User: The target is a putative pterin-4-alpha-carbinolamine dehydratase from Microlunatus, possibly one domain of it, and the binder is a three-helix minibinder.
Target sequence: MTRLTAAEIATGLEDLPNWTLSDDQTSISTSFELADFVAALDLVNQIGHEAEQRNHHPDIDIRWNTVTLVLSTHSAGGLTHKDLELARQINELMGLEEE
Starting binder, the first current lead: NEERKKLLDRIFMLTAGMLEMIKQIKKAFKKYGGEEDEETIKELEEFIEELKKTLKQIKDDPENYDPEDFLKLRRRFKRLRRKYRRFRRRLQ
Structures and binding outcomes here all come from a structure prediction model; no assay has measured any of them. Is R10K, in the binder's helix 1, likely to strengthen binding?

Model: No, it is probably neutral, so the current lead stays as it is. Arg10 only grazes the target's Leu93, and Lys10 has no steady contact at all. Both side chains are long and positively charged, and with so little contact at stake, the swap probably has little to change.

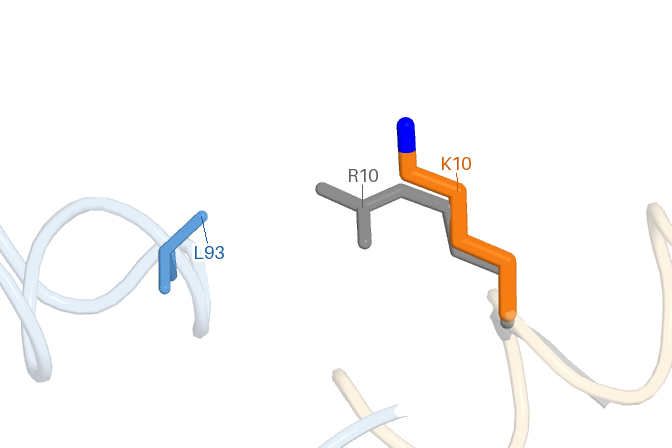
R10K on the binder, with the old side chain in gray, the new one in orange and the target's Leu93 in blue. Here and below, any dashes link polar atoms that lie close in one sampled model; the description keeps to bonds found in a majority of the models.

User: Take a double mutant of the same lead: I25R in helix 1 together with R74L in helix 3. Does it look like a gain or a loss for binding?

Model: Seemingly a loss, and a large one by prediction, so neither mutation is kept. In the lead, Ile25 packs against the target's Pro17, and Arg74 hydrogen-bonds to the backbone of Gly95. With both changed, the model no longer places the binder on the target with any confidence. A charged side chain is probably a poor replacement for a greasy one against proline, but the mutations come together, so the blame can't be divided.

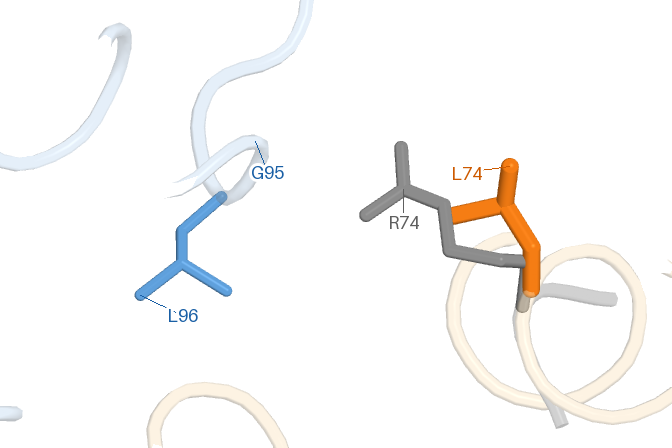
R74L on the binder, with the target's Gly95 and Leu96.

User: What would you expect if R76K, in helix 3, were applied to the current lead?

Model: Expect roughly unchanged binding, by prediction; the lead is not replaced. Neither Arg76 nor Lys76 makes a steady contact with the target. The mutation also preserves the positive charge, so there is little reason for the interface to notice it.

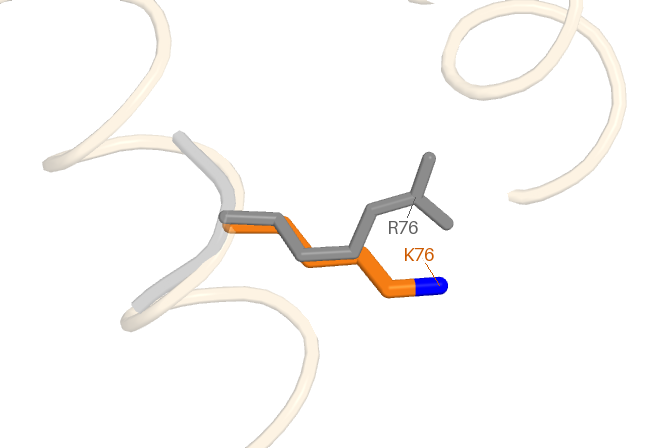
R76K on the binder, where no target residue is close enough to be drawn.

User: Is R81K, also in helix 3, likely to hurt the interaction with the target?

Model: No, the predicted interaction probably stays the same, and the lead keeps Arg81. The arginine side chain hydrogen-bonds to the backbone of the target's Leu96, and Lys81 is modelled making the same bond. Lysine is also positively charged and able to hydrogen-bond, which probably explains why it can stand in here.

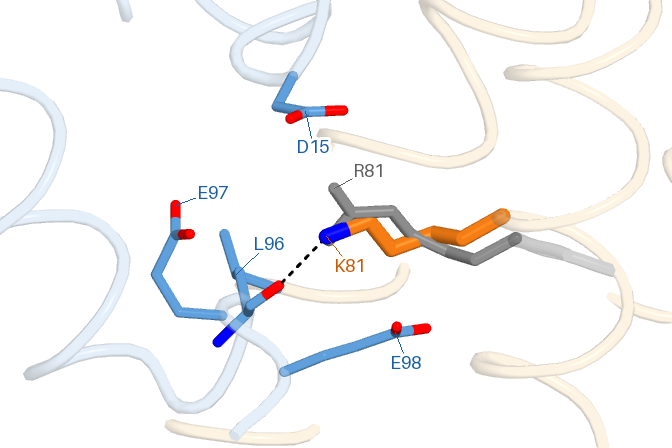
R81K on the binder, with the target's Asp15, Leu96, Glu97 and Glu98.

User: What is the expected outcome of A28I, in helix 1, relative to the current lead?

Model: Likely improved, so A28I is carried forward. Ala28 has no steady contact with the target, while Ile28 just reaches Pro17. Elsewhere, the binder's Tyr84 gains a hydrogen bond to the backbone of Glu14. A larger hydrophobic side chain probably suits the proline better than alanine does, though the new contact is light and may not account for the whole predicted gain.

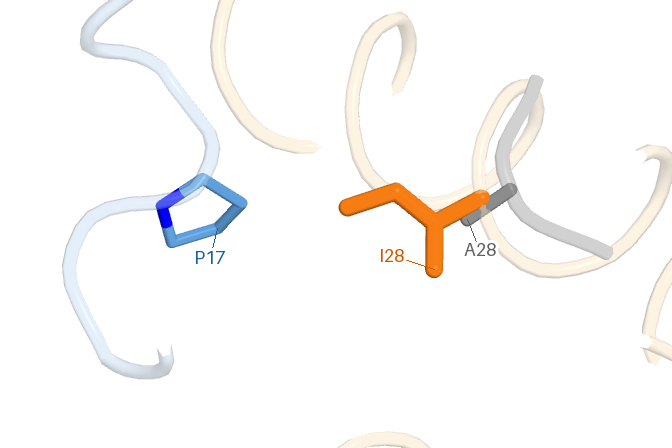
A28I on the binder, with the target's Pro17.

User: Now the lead carries Ile28. Would M21L in helix 1 plus F77I in helix 3 leave the target bound more firmly?

Model: No, less firmly, by prediction, and the double mutant is dropped. Leu21 keeps Met21's contacts with Pro17, Asn18 and Leu96. Ile77, however, loses the packing that Phe77 has on Leu96. Arg74 also loses its hydrogen bond to the backbone of Gly95, and Arg85 its packing on Glu98. The contacts point towards the loss of the larger aromatic side chain at 77, but no mutant here tests either mutation alone.

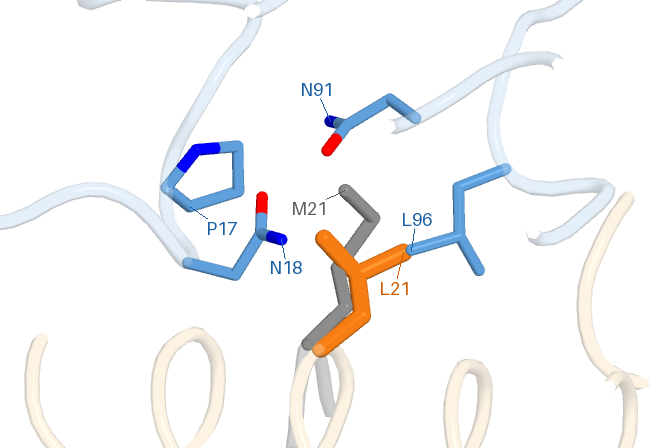
M21L on the binder, with the target's Pro17, Asn18, Asn91 and Leu96.

User: Is M18Q, in helix 1, likely to strengthen binding?

Model: Yes, likely, and Gln18 joins the current lead. The contacts don't explain why: Met18 and Gln18 both touch Leu96 only lightly, and Arg74 even loses its hydrogen bond to the backbone of Gly95. The safe reading is that a polar side chain is tolerated at this edge of the interface; the source of the predicted gain remains unclear.

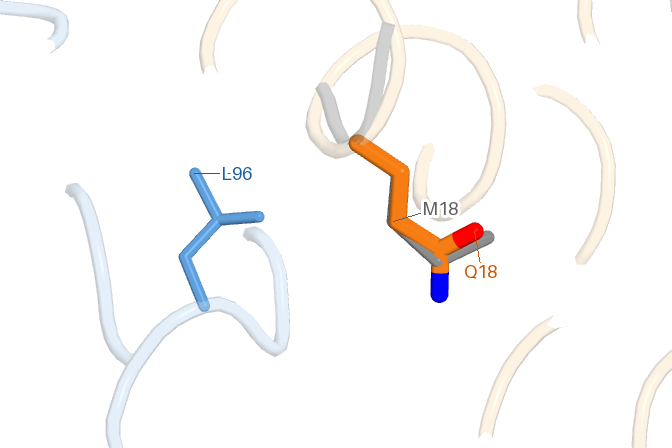
M18Q on the binder, with the target's Leu96.

User: And Q24V in helix 1, made on the lead with Ile28 and Gln18: a gain or a loss?

Model: Seemingly a loss, and a large one by prediction; Gln24 stays. Gln24 packs on both Pro17 and Asn18, whereas Val24 keeps only Pro17. The neighboring Ile25 loses its own packing on Pro17. New contacts from Lys78 to the backbone of Glu97 and from Arg81 to Glu98 evidently don't compensate. A hydrophobic, branched side chain is probably a poor fit beside the polar Asn18.

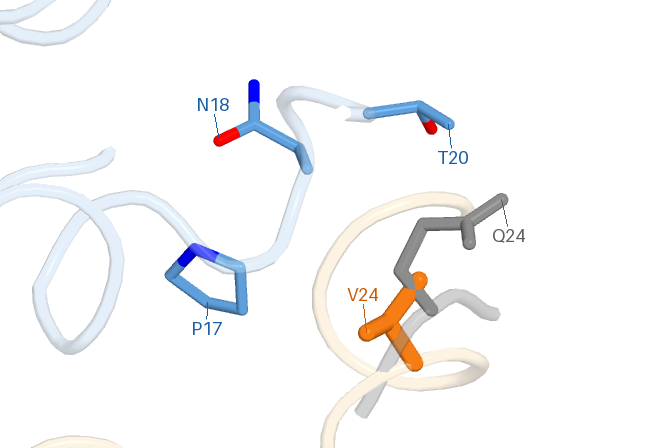
Q24V on the binder, with the target's Pro17, Asn18 and Thr20.

User: What would you expect from M21R on that same lead?

Model: Expect much weaker binding, likely, so Met21 is retained. It packs on Pro17, Asn18 and Leu96, in the midst of the contact between helix 1 and the target. With Arg21, the model finds no dependable placement for the binder. Putting a positive charge where a greasy side chain meets proline and leucine is the probable cause.

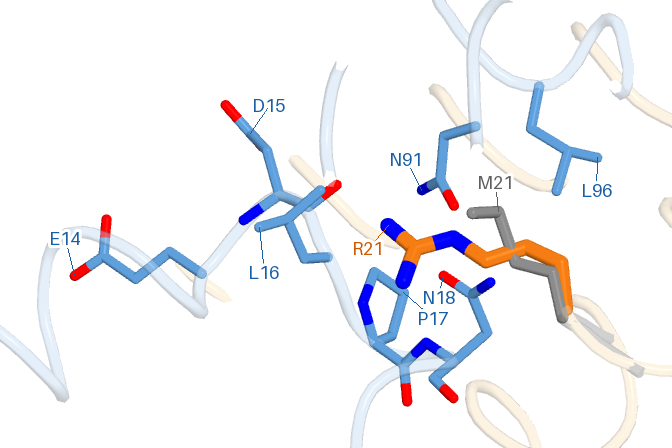
M21R laid onto the earlier design's pose, with the target's Glu14, Asp15, Leu16, Pro17, Asn18, Asn91 and Leu96.

User: One turn of the helix away is position 20. Is E20Q likely to hurt the interaction?

Model: No, it should actually help, by prediction, and Gln20 enters the current lead. Glu20 only brushes Asn18, Thr30 and Ser31. Gln20 is modelled hydrogen-bonding to Asn18, Thr30 and the backbone of Ser31, and packing on Asn18 and Phe32. Arg81 also gains packing on Glu98. An uncharged amide probably suits this polar patch better than a negative charge does.

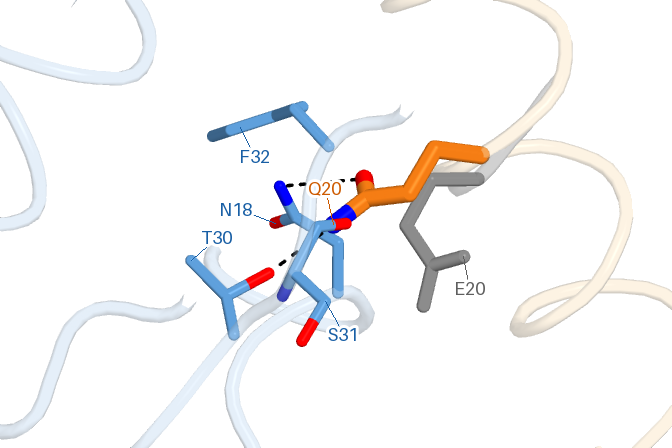
E20Q on the binder, with the target's Asn18, Thr30, Ser31 and Phe32.

User: With Ile28, Gln18 and Gln20 in place, what is the expected outcome of F12I and Q24G together, both in helix 1?

Model: Likely improved relative to the current lead, so both mutations are carried forward. Ile12 keeps Phe12's packing on Leu34 and Ala35, while Gly24 barely reaches Pro17 and gives up Asn18. Around them the contacts rearrange: Arg10 gains a hydrogen bond to the backbone of Leu93, Met13 trades Leu34 for Leu93, and Ala16 now packs on Leu34. Leu14 loses Met94, and Gln20 loses its hydrogen bond to Asn18. The smaller side chains may let helix 1 settle differently, but the credit can't be assigned to either one.

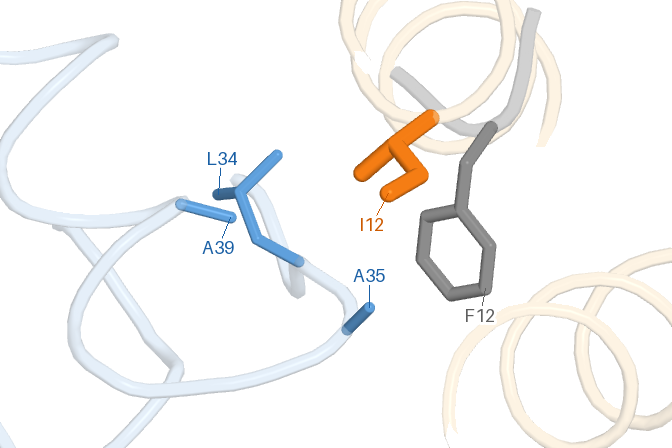
F12I on the binder, with the target's Leu34, Ala35 and Ala39.

User: Does L55W, in helix 2, leave the target bound more firmly than this new lead does?

Model: No, less firmly, by prediction, so Leu55 stays. Leu55 lightly touches Glu33 and Ala35, and Trp55 packs on Glu33 and Leu34 instead. Gln20 also gains a hydrogen bond to the backbone of Ser31. Yet Ile12 loses Leu34, Lys59 loses Ala35, and Arg81 loses its packing on Glu98. The bulky tryptophan probably makes its own contact at its neighbors' expense.

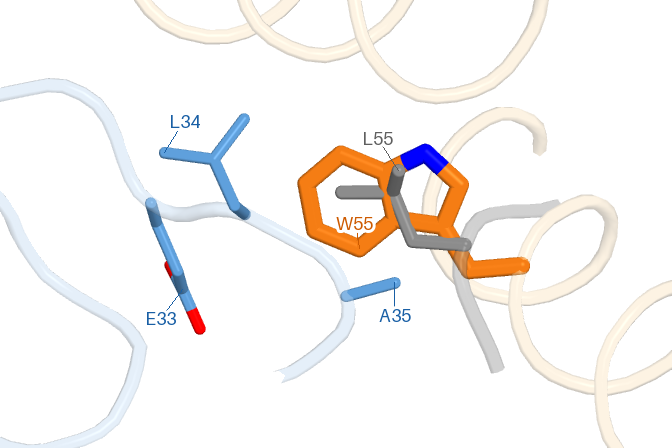
L55W on the binder, with the target's Glu33, Leu34 and Ala35.

User: Is the double mutant R81D and R88N, in helix 3, likely to strengthen binding?

Model: No, it probably weakens it severely, and both arginines are kept. Arg81 hydrogen-bonds to the backbone of Leu96 and forms a salt bridge with Glu98, while Arg88 packs on Glu14. With both replaced, the binder has no reliable modelled position on the target. Asp81 would set a negative charge against the acidic Glu98, a likely problem, but the share due to R88N is unknown.

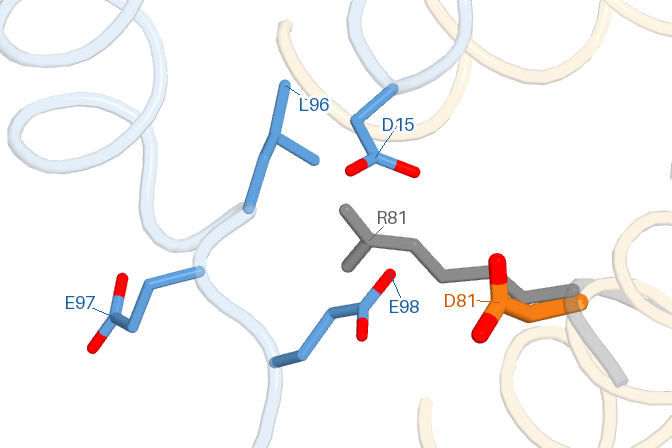
R81D laid onto the earlier design's pose, with the target's Asp15, Leu96, Glu97 and Glu98.

User: Arg85 is in helix 3 too. Does R85G look like a gain or a loss?

Model: Seemingly neither; by prediction it is a wash, and the lead keeps Arg85. The arginine packs on Glu98 and forms a salt bridge with it, and Gly85 loses both. Since the predicted outcome hardly moves, that salt bridge probably contributes little, perhaps because Arg81 also engages Glu98.

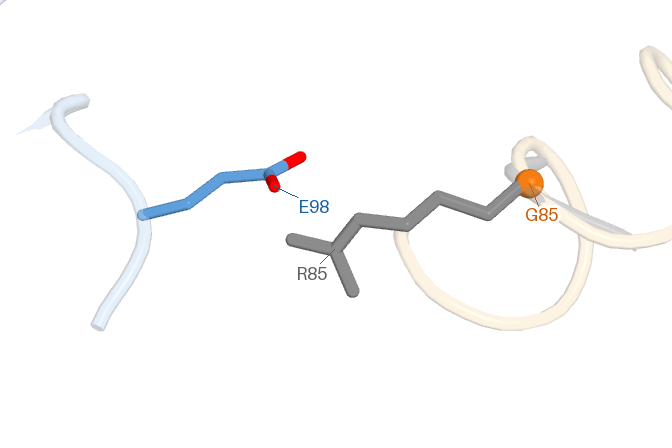
R85G on the binder, with the target's Glu98.

User: What would you expect from R85K at the same position?

Model: Expect roughly unchanged binding, by prediction; again the lead stands. Lys85 keeps both the packing and the salt bridge with Glu98. It has the same positive charge as arginine, so a similar result is unsurprising.

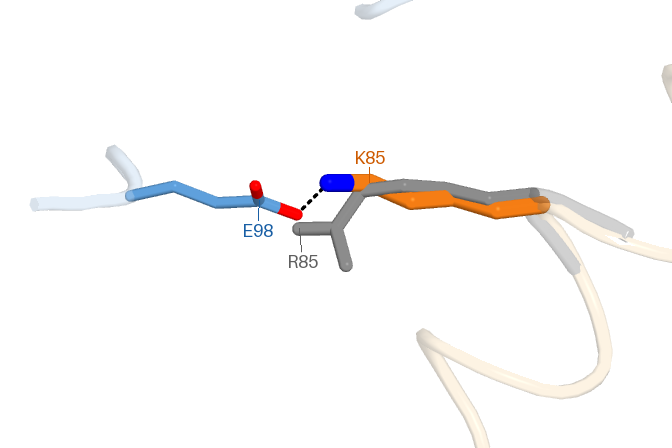
R85K on the binder, with the target's Glu98.

User: Is L19Y in helix 1, combined with R74A in helix 3, likely to hurt the interaction?

Model: Yes, it likely hurts it, so the pair is left out. Leu19 packs on Glu33, but Tyr19 only skims it, and the nearby Lys23 loses its salt bridge with Glu33. Position 74 has no steady target contact in this lead, before or after the mutation. The contacts therefore make L19Y the likelier culprit, perhaps through its larger, aromatic side chain, but the two mutations are not separated.

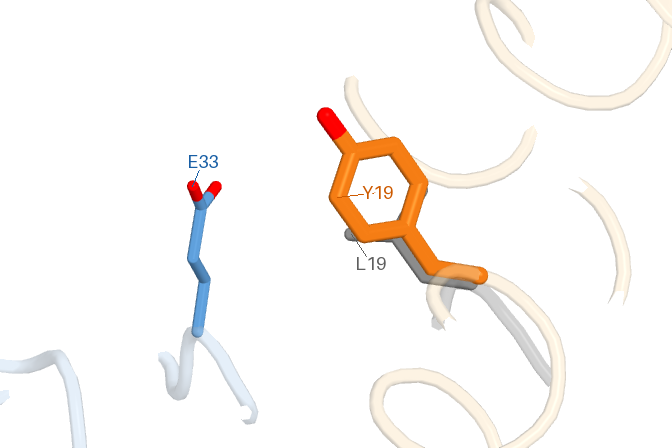
L19Y on the binder, with the target's Glu33.

User: What is the expected outcome of Q20L relative to the current lead?

Model: Likely impaired, and by a wide margin, so Gln20 remains. It packs on Asn18, Ser31 and Phe32; Leu20 keeps Asn18 and Phe32 but loses Ser31. Lys23 loses its salt bridge with Glu33, Met13 swaps Leu93 for Leu34, and Ala16 loses Leu34, while Leu14 regains Met94. Leucine's side chain cannot hydrogen-bond, which is probably a handicap in this polar patch.

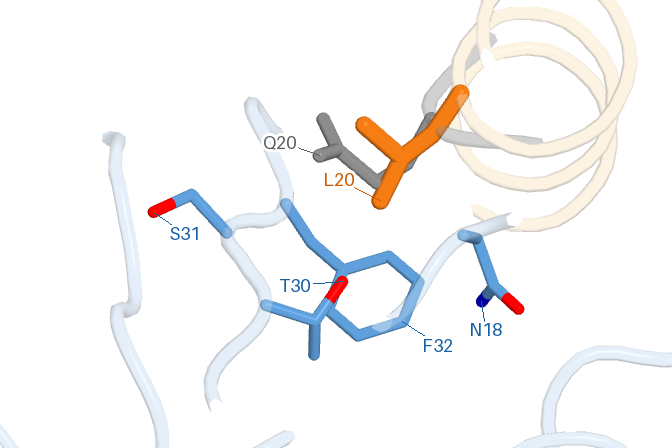
Q20L on the binder, with the target's Asn18, Thr30, Ser31 and Phe32.

User: Which design is best overall, and what does this target want from a binder?

Model: The best is the lead carrying F12I, M18Q, E20Q, Q24G and A28I, predicted to bind far better than the starting design.
Best binder sequence: NEERKKLLDRIIMLTAGQLQMIKGIKKIFKKYGGEEDEETIKELEEFIEELKKTLKQIKDDPENYDPEDFLKLRRRFKRLRRKYRRFRRRLQ

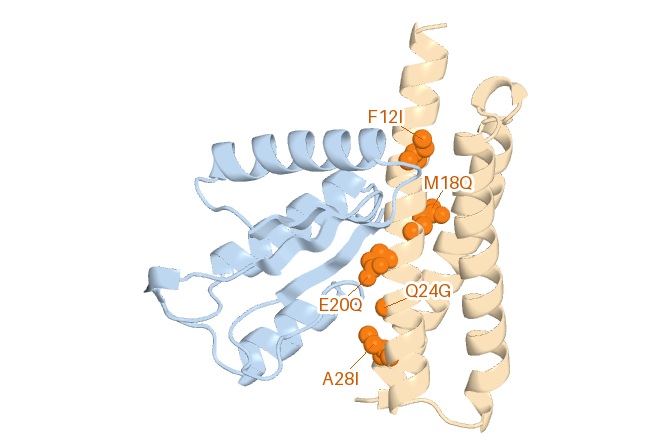
The whole complex, with the target in pale blue, the binder in pale orange and the side chains that differ from the start as orange spheres.

User: And the lessons, position by position?

Model: The predictions favor a helix 1 that is greasy where it meets Pro17, Leu34 and Leu96, and polar but uncharged where it meets Asn18 and Ser31. Met21 is central: arginine there is predicted to be ruinous, while leucine keeps the contacts but is tested only alongside F77I. Ile12, Met13, Ile25 and Ile28 supply more hydrophobic packing. Position 20 wants glutamine, ahead of both glutamate and leucine. At position 24, avoid valine; glycine is acceptable, at least alongside Ile12.

Helix 3 should offer positive charge to the target's acidic end. Arginine or lysine serves at 81, and aspartate is best avoided, though it is tested only together with R88N. Position 85 is forgiving, even of glycine. Keeping Phe77 on Leu96 looks wise, as does keeping Leu19 near Glu33, but both lessons come from double mutants. At position 55, a bulky tryptophan is predicted to cost more than it brings. One question remains untested: the binder's Asp9 lies close to the target's Asp42, and like charges there may be unfavorable.